# An antibody against mandibular organ-inhibiting hormone

An arginine on a helix of mandibular organ-inhibiting hormone, from the spider crab Libinia emarginata, lay where loops from both chains of an antibody Fv met the target. All structures and outcomes described here were computed, and none was checked by experiment.

Target sequence: QIFDPSCKGLYDRGLFSDLEHVCKDCYNLYRNPQVTSACRVNCYSNRVFRQCMEDLLLMEDFDKYARAIQTV

Starting antibody: VH: QVQLQQSGPRLVRPSQTLSLTCAISGDSVSGDKVEWSWIRQSPSRGLEWLGRTAYVFRWNNDYAVSVKSRITVNPDTSRNQFTLQLNSVTPEDTALYYCARLTEVPGSLFGVYFDYWGQGTLVTVSS VL: QSALTQPASVSGSPGQSITISCTGTSSEVEYFDYVNWYQQHPDKAPKVLLYEVSKRPSGVSSRFSGSKSGNTASLTISGLQAEDQADYHCSSEASLGVFVFGGGTKLTVL

Backbone model:
């Protein structure tokens, strides 16, 4: 089970997979195991997740990820 | 230039609700890479972070454990401000209250700090 | 939620170096680089001196330096000057979005 208990929206495995992929790629970038856990806090609605998006050059898709976070 | 202007009553009776407002100019309460906090200071406790509101993909609110049952921090995008409401006050809530902006340092995973503060509002809770 | 522990006061003479400690939990200090230091002169709001343990914002003197070891972060002020007489506060992010401050340290320059 990969769902954060703080997630209060609709459980959609595709949306969670997209969000989790961002955090996994961010771990590969920083090589800090605590980055992955920080990235997931508050159902991905946190500043570490956003920094990860910027560092992974994903901000052009911001609306997609922002909508996913608001759904889950 | 960012400015935080505080307003609200300076005397509150015990058991009442303390309400303060922080008006923002030069930035947006829903702005990117910033968070908005209330912090108070008393001689006996020093600086005490109380709570925050921040738009990080959604509105996020977090509160200090010591006040969590009594506090609400609300953003107001139409007026570009945020408020503190602290219920059921006692004389121990007498303090100098600041609002403050937390900024994120670009390219830093852990670099965040309070860069702009309001002028401070000394609130006395007494009969 | 725990508060960070600082000495209540420290003192030093002009030109000396002093160190102020800030001790917290592993999540507040050891595991992440969230510790900040703020200087506060009387009747003024705090002003950041260091962030991310040891980084100086633009305009802050290199006389202010920071480090950490285990659960203790340290602020070192070298070449003490009279205007360094102030209160010094450490802070950290105890969990994401949740901040704590130390009790504050009053520095007296004798």

The prefixes H: and L: mark heavy- and light-chain residues, and unprefixed residues belong to the target. Numbering is sequential along each chain, rather than by an antibody scheme. Each step mutated the best design so far, called the reference.

## The CDR-H3 loop and the edges of the site

Step 1 was H:Leu109Ala, which shortened a CDR-H3 leucine lying against Val35, Val48 and Gln51. The predicted outcome for engagement of the target was essentially no change, and the leucine stayed. The variant could not be placed on the target with confidence, so this was weak evidence that the side chain was dispensable.

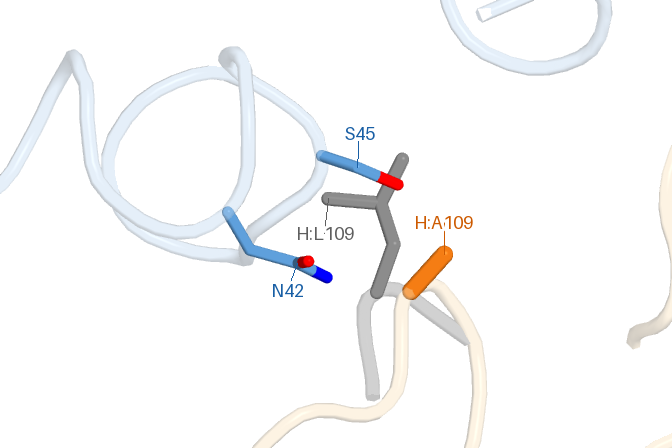
H:Leu109Ala is shown with the old binder laid onto the new pose, the old side chain in gray, the new in orange, and target residues Asn42 and Ser45 in blue. Only one of the repeated predictions is pictured each time, with dashes for its possible hydrogen bonds; the description keeps to bonds found in a majority of the models.

Step 2, H:Ala54Asp + L:Glu30Ala, added an acid to CDR-H2 and removed one from CDR-L1, at positions without steady target contact. With this pair, predicted binding improved, and the variant became the reference. Neither new residue made a steady contact, but H:Phe110 gained packing against Val35 and Ala38 and a backbone hydrogen bond to Arg47, while H:Arg52 no longer sat near that like charge. Better loop seating and less repulsion may have helped, though neither mutation could be credited alone.

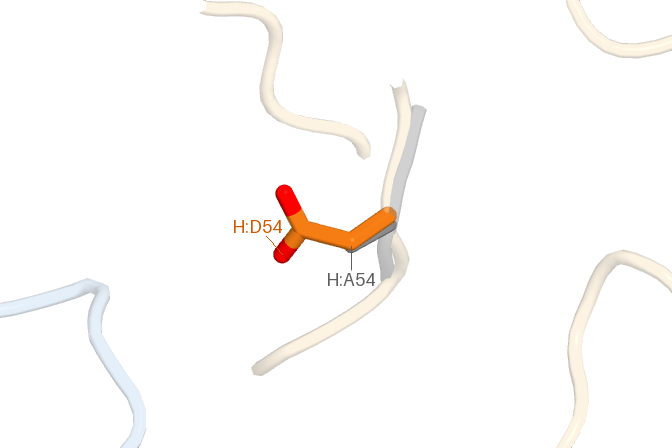
H:Ala54Asp is shown, with no target residue near enough to draw.

Step 3, L:Val53Ala, trimmed a CDR-L2 residue that had no lasting contact with the target. Relative to the reference, it was predicted to bind far better, and it was carried forward. The alanine also stayed out of contact. The backbone of L:Ala30 gained a hydrogen bond to Gln34, while L:Phe32 left Gln34 and L:Leu96 left Arg47. An indirect adjustment of the light-chain loops was plausible, but these contacts did not explain so large a gain.

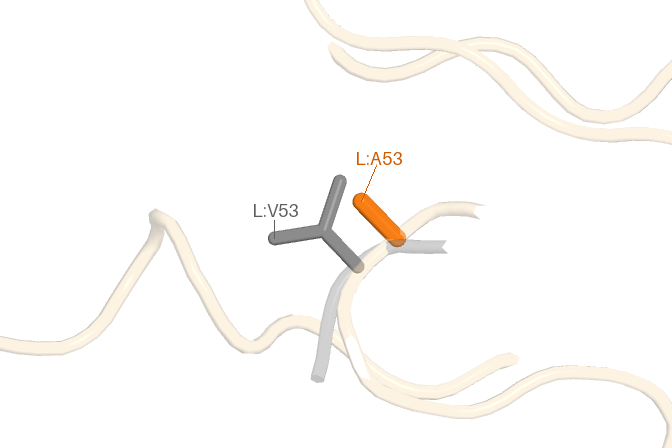
L:Val53Ala is shown, with no target residue within drawing range.

## The CDR-L3 contact and the charged helix

Step 4, L:Leu96Val, altered a CDR-L3 leucine resting on Ala38, Val41, Asn46 and Val48. The computed verdict was a slightly impaired binder, and the reference stood. Valine exchanged Asn46 for Arg47, L:Tyr31 reached Ala38, and H:Phe110 lost Gln34. A shorter side chain, branched nearer the backbone, probably fitted this largely nonpolar patch less well.

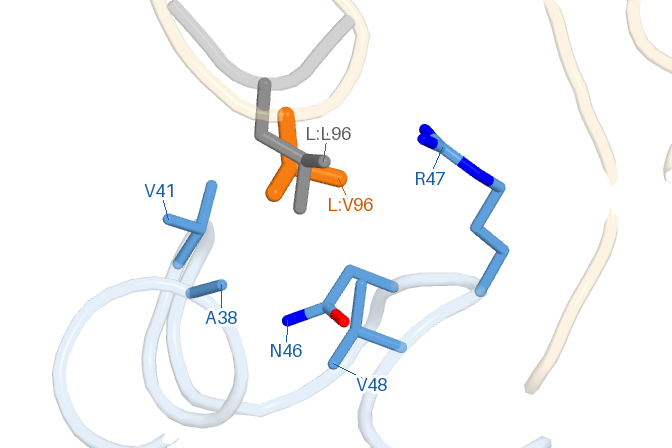
L:Leu96Val is shown with Ala38, Val41, Asn46, Arg47 and Val48.

Step 5 concerned H:Ser30Thr, at a CDR-H1 serine with no regular target partner. It tended to leave predicted binding alone and was not kept. Threonine found no partner either, so its extra methyl group presumably added nothing to the interface.

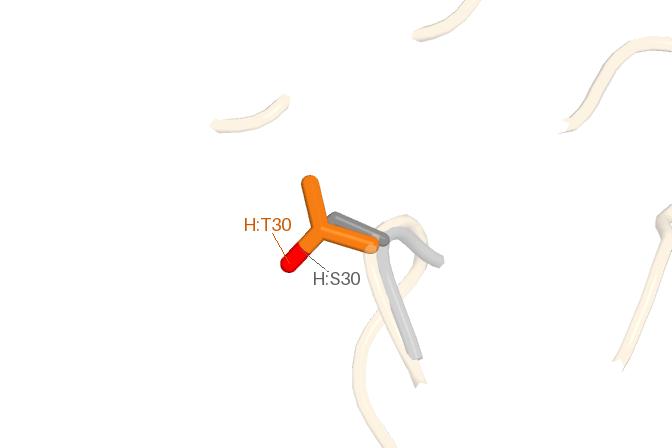
H:Ser30Thr is shown, with the target too distant to draw.

Step 6, H:Glu104Asp, shortened a CDR-H3 glutamate that lay against Arg47 and formed a salt bridge with Arg50. The predicted outcome was a slight improvement, making this the new reference. Aspartate lost the bridge and only grazed Arg47. Meanwhile H:Lys33 gained a hydrogen bond to Gln51, although it also approached the like charge of Arg50. The new bond may have offset the lost bridge.

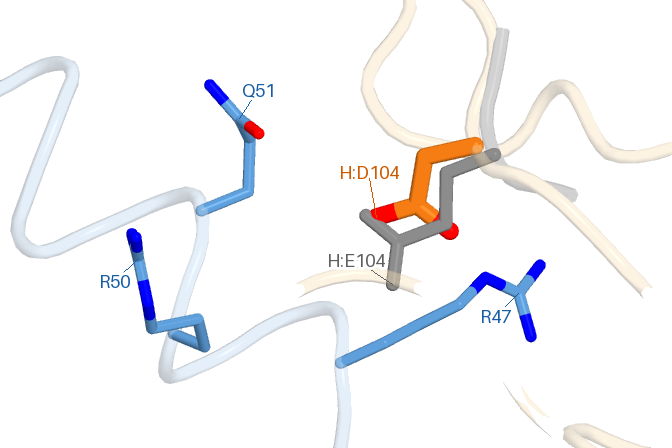
H:Glu104Asp is shown with Arg47, Arg50 and Gln51.

## The hydrophobic patches and their surroundings

Step 7 was H:Phe57Trp + H:Leu109Pro. The CDR-H2 phenylalanine nestled among Phe49, Arg50, Met53, Phe62, Ala66 and Ile69, with its backbone hydrogen-bonded to Gln70, and the leucine covered Tyr30, Val35, Val48 and Gln51. With both mutations, modelled binding weakened, and neither was kept. Tryptophan retained the old contacts and added Ser45, whereas proline reached only Tyr30 and Val35. Hydrogen bonds from H:Lys33 to Gln51, H:Arg58 to Asn42 and H:Asn60 to Ser45 disappeared. Either the larger ring or proline's reduced reach and constrained backbone could have been responsible.

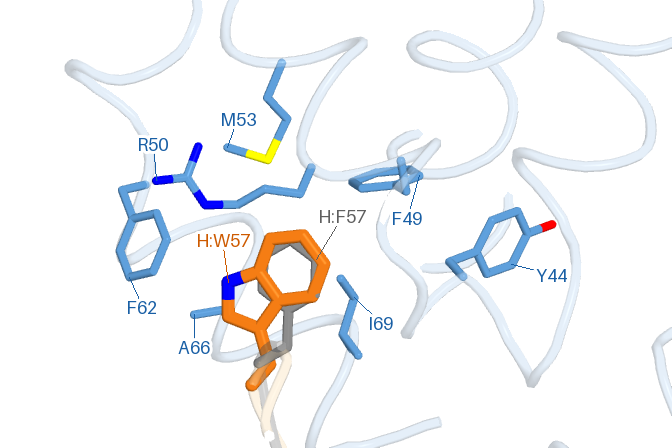
H:Phe57Trp is shown with Tyr44, Phe49, Arg50, Met53, Phe62, Ala66 and Ile69.

Step 8, H:Asp104Ser, removed the charge from the residue grazing Arg47. Relative to the reference, it was expected to bind about the same, and aspartate remained. Serine likewise just brushed Arg47, and H:Val56 gained packing against Ser45. A negative charge at this position therefore appeared unnecessary.

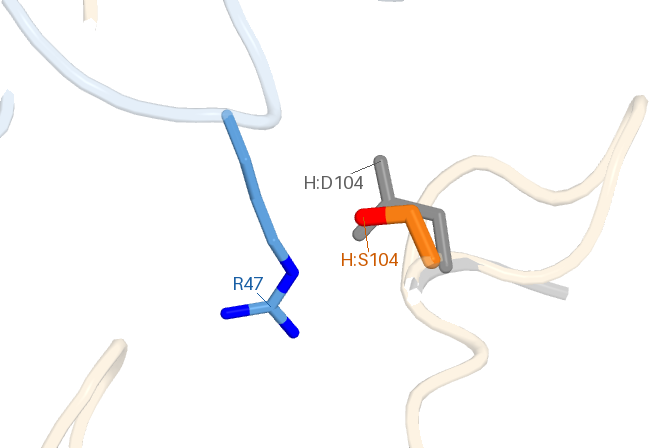
H:Asp104Ser is shown with Arg47.

Step 9, L:Ala53Val + L:Ser95Asp, restored the CDR-L2 valine and placed an acid in CDR-L3. Neither old residue touched the target steadily. The computed verdict was a severely impaired binder, which was discarded. The new residues also lacked steady contacts, but H:Val56 lost its backbone bond to Ser45 and its packing on Asn46, and H:Asp32 approached the like charge of Glu54. Undoing step 3 probably accounted for much of the loss, though the added acid may have contributed.

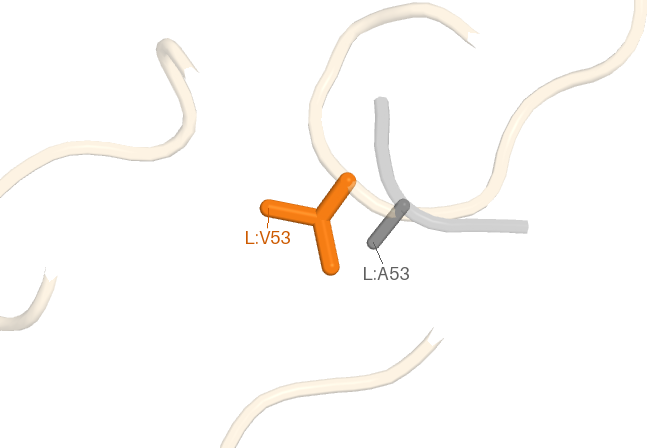
L:Ala53Val is shown, with no target residue close enough to include.

Step 10 concerned H:Lys33Gly + H:Asp104Glu. The CDR-H1 lysine sat near Arg50, hydrogen-bonded to Gln51 and formed a salt bridge with Glu54, while the aspartate skimmed Arg47. The pair worsened predicted binding and was dropped. Glycine made only glancing contact with Arg50, glutamate leaned on Arg47, and H:Phe110 lost its backbone bond to Arg47. Since the choice of acid had mattered only slightly in step 6, losing the lysine's polar interactions probably added to the cost.

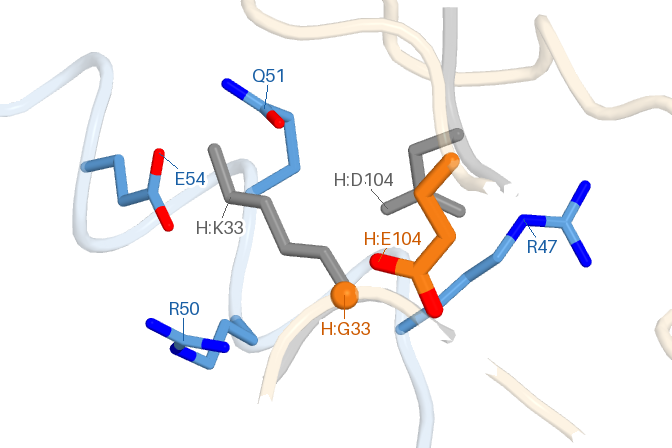
H:Lys33Gly + H:Asp104Glu is shown with Arg47, Arg50, Gln51 and Glu54.

Step 11, H:Leu109Trp + L:Leu96Val, replaced the leucines that met at Val48, the first also covering Tyr30, Val35 and Gln51, the second Ala38, Val41 and Asn46. The predicted outcome was a large loss, and both leucines stayed. Tryptophan extended to Cys26 and Cys52, and valine again traded Asn46 for Arg47. The bonds from H:Lys33 to Gln51 and H:Phe110 to Arg47 were lost. The bulky indole may have displaced its neighbours and compounded the valine's poorer fit, showing that a wider reach need not help.

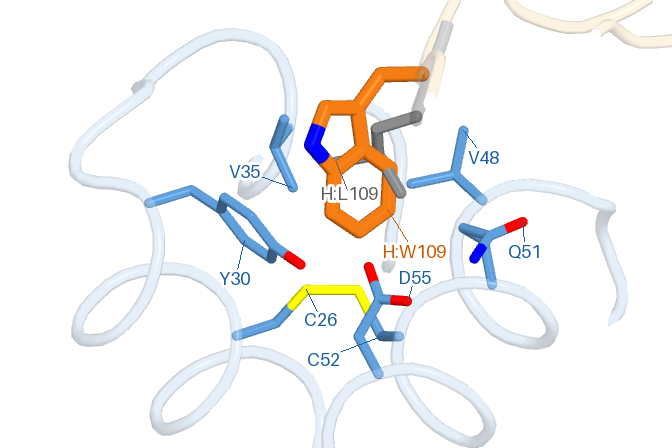
H:Leu109Trp is shown with Cys26, Tyr30, Val35, Val48, Gln51, Cys52 and Asp55.

Step 12, H:Asp104Glu + L:Ala30Glu, restored two original glutamates, where aspartate had brushed Arg47 and the alanine backbone had bonded to Gln34. With these mutations, predicted binding held steady, and the reference was unchanged. H:Glu104 packed against Arg47, and L:Glu30 kept the Gln34 bond, as a main-chain interaction could. H:Lys33 lost its bond to Gln51, while H:Tyr55 gained one to Gln70. Both mutated positions seemed tolerant, although opposing effects could have cancelled.

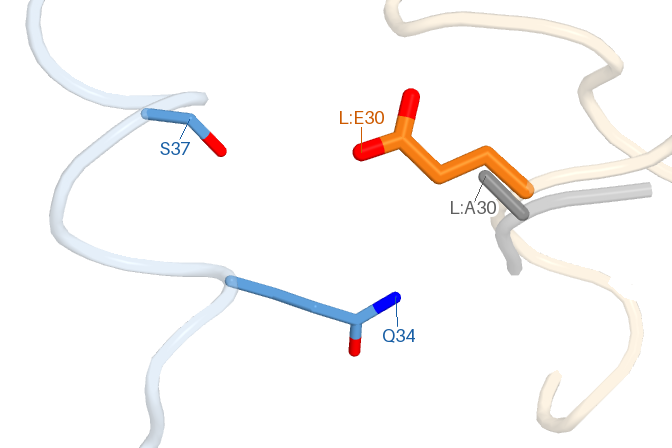
L:Ala30Glu is shown with Gln34 and Ser37.

## Arg47 and the adjoining loop

Step 13, H:Val112Trp, enlarged a CDR-H3 valine that rested against Arg47. Relative to the reference, it was predicted to bind far worse and was rejected. No reliable arrangement of the complex emerged, so crowding beside the arginine was only a plausible explanation.

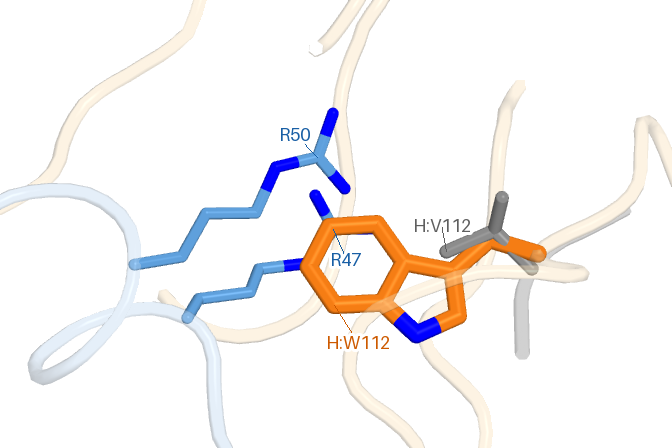
H:Val112Trp is shown with Arg47 and Arg50, the old binder laid onto the new pose.

Step 14, L:Leu96Phe, put an aromatic ring where leucine met Ala38, Val41, Asn46 and Val48. The computed verdict was an impaired binder, and leucine was retained. Phenylalanine kept those partners and added Arg47, which gained a salt bridge with H:Glu35 but lost its bond to the H:Phe110 backbone. Like valine, the ring may have disturbed the seating of the arginine.

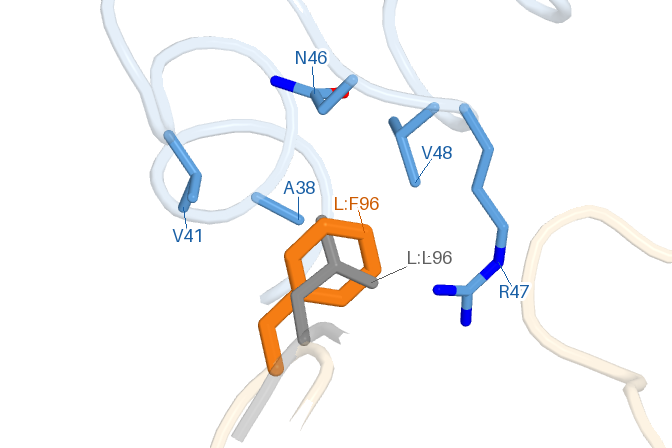
L:Leu96Phe is shown with Ala38, Val41, Asn46, Arg47 and Val48.

Step 15 concerned H:Arg58Asn, at a CDR-H2 arginine that lay against Ser45 and hydrogen-bonded to the backbones of Asn42 and Ile69. It tended to leave modelled binding alone and was not adopted. Asparagine bonded to Ser45 instead, and H:Lys33 lost its bond to Gln51. A smaller polar group apparently served about as well here.

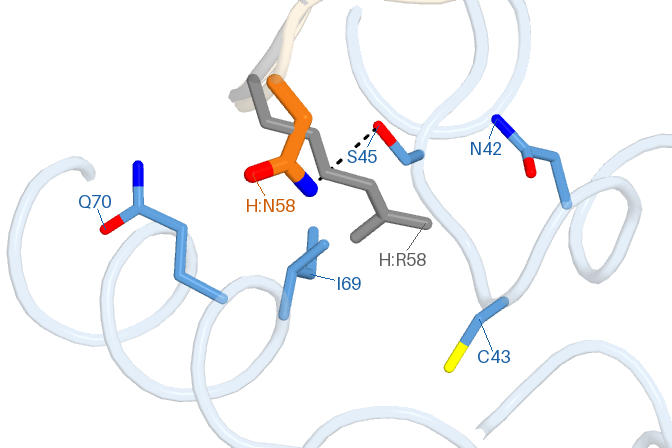
H:Arg58Asn is shown with Asn42, Cys43, Ser45, Ile69 and Gln70.

Step 16 repeated L:Leu96Val alone, now with H:Asp104 present and the leucine still on Ala38, Val41, Asn46 and Val48. The predicted outcome was a loss, and the reference stood. Valine kept all those partners and added Arg47, but the backbone bonds from H:Val56 to Ser45 and H:Phe110 to Arg47 disappeared. Every replacement for this leucine had touched Arg47, suggesting that shape mattered as well as hydrophobicity.

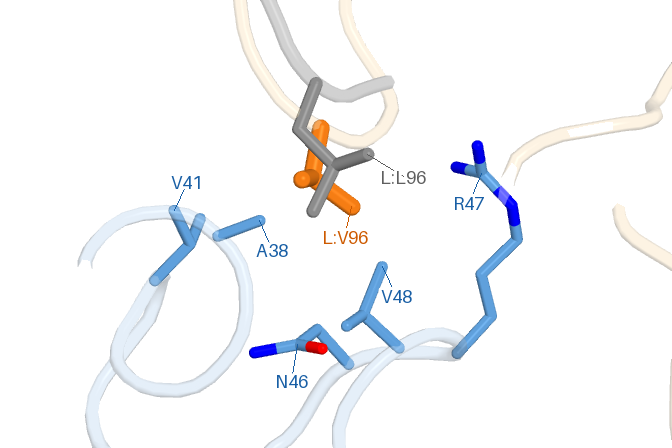
L:Leu96Val is shown among Ala38, Val41, Asn46, Arg47 and Val48.

Step 17, L:Glu93Trp, replaced the CDR-L3 glutamate that formed a salt bridge with Arg47. With this mutation, predicted binding weakened greatly, and glutamate stayed. Tryptophan lay against Arg47 and Val48, and the bonds from H:Lys33 to Gln51 and H:Val56 to Ser45 were lost. Aromatic packing apparently could not replace the charge pair, although added bulk may also have hurt.

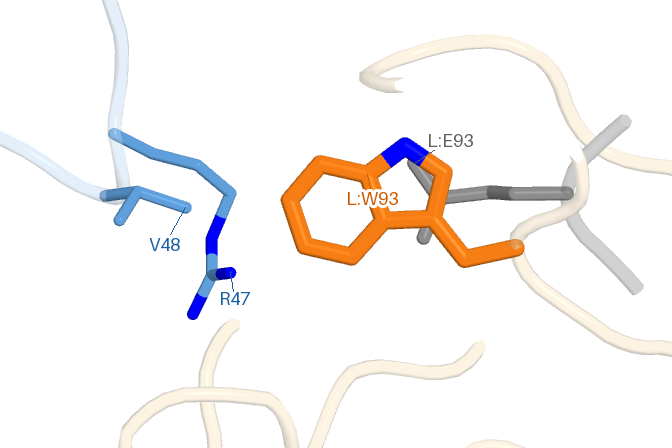
L:Glu93Trp is shown with Arg47 and Val48.

## The whole interface

The best design came from step 6 and carried H:Ala54Asp + H:Glu104Asp + L:Glu30Ala + L:Val53Ala. It was predicted to bind far better than the starting antibody, with a confidently modelled interface.

Final antibody: VH: QVQLQQSGPRLVRPSQTLSLTCAISGDSVSGDKVEWSWIRQSPSRGLEWLGRTDYVFRWNNDYAVSVKSRITVNPDTSRNQFTLQLNSVTPEDTALYYCARLTDVPGSLFGVYFDYWGQGTLVTVSS VL: QSALTQPASVSGSPGQSITISCTGTSSEVAYFDYVNWYQQHPDKAPKVLLYEASKRPSGVSSRFSGSKSGNTASLTISGLQAEDQADYHCSSEASLGVFVFGGGTKLTVL

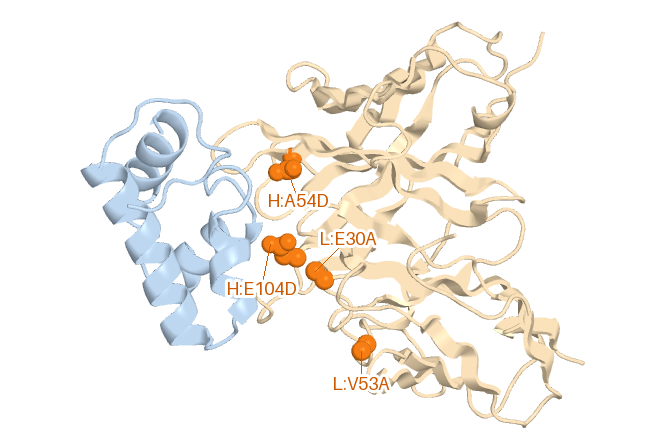
The final complex is shown with the target pale blue, the binder pale orange, and the side chains that differ from the start as orange spheres.

The predictions favored surrounding Arg47 with an acid at L:Glu93, a compact side chain at H:Val112 and a backbone hydrogen bond from H:Phe110. They favored L:Leu96 over valine or phenylalanine on the neighbouring patch, and the small L:Ala53 outside the contact surface. The aromatic H:Phe57 and aliphatic H:Leu109 covered nonpolar surfaces, though their individual importance remained unresolved, and the basic H:Lys33 complemented Gln51 and Glu54. H:Ser30, H:Arg58 and H:Asp104 tolerated the polar alternatives tried. The changes to avoid, on these predictions, were bulky rings added near Arg47 and Val48, removal of the charged partners of Arg47 and Glu54, and mutations that gained packing at the expense of backbone hydrogen bonds.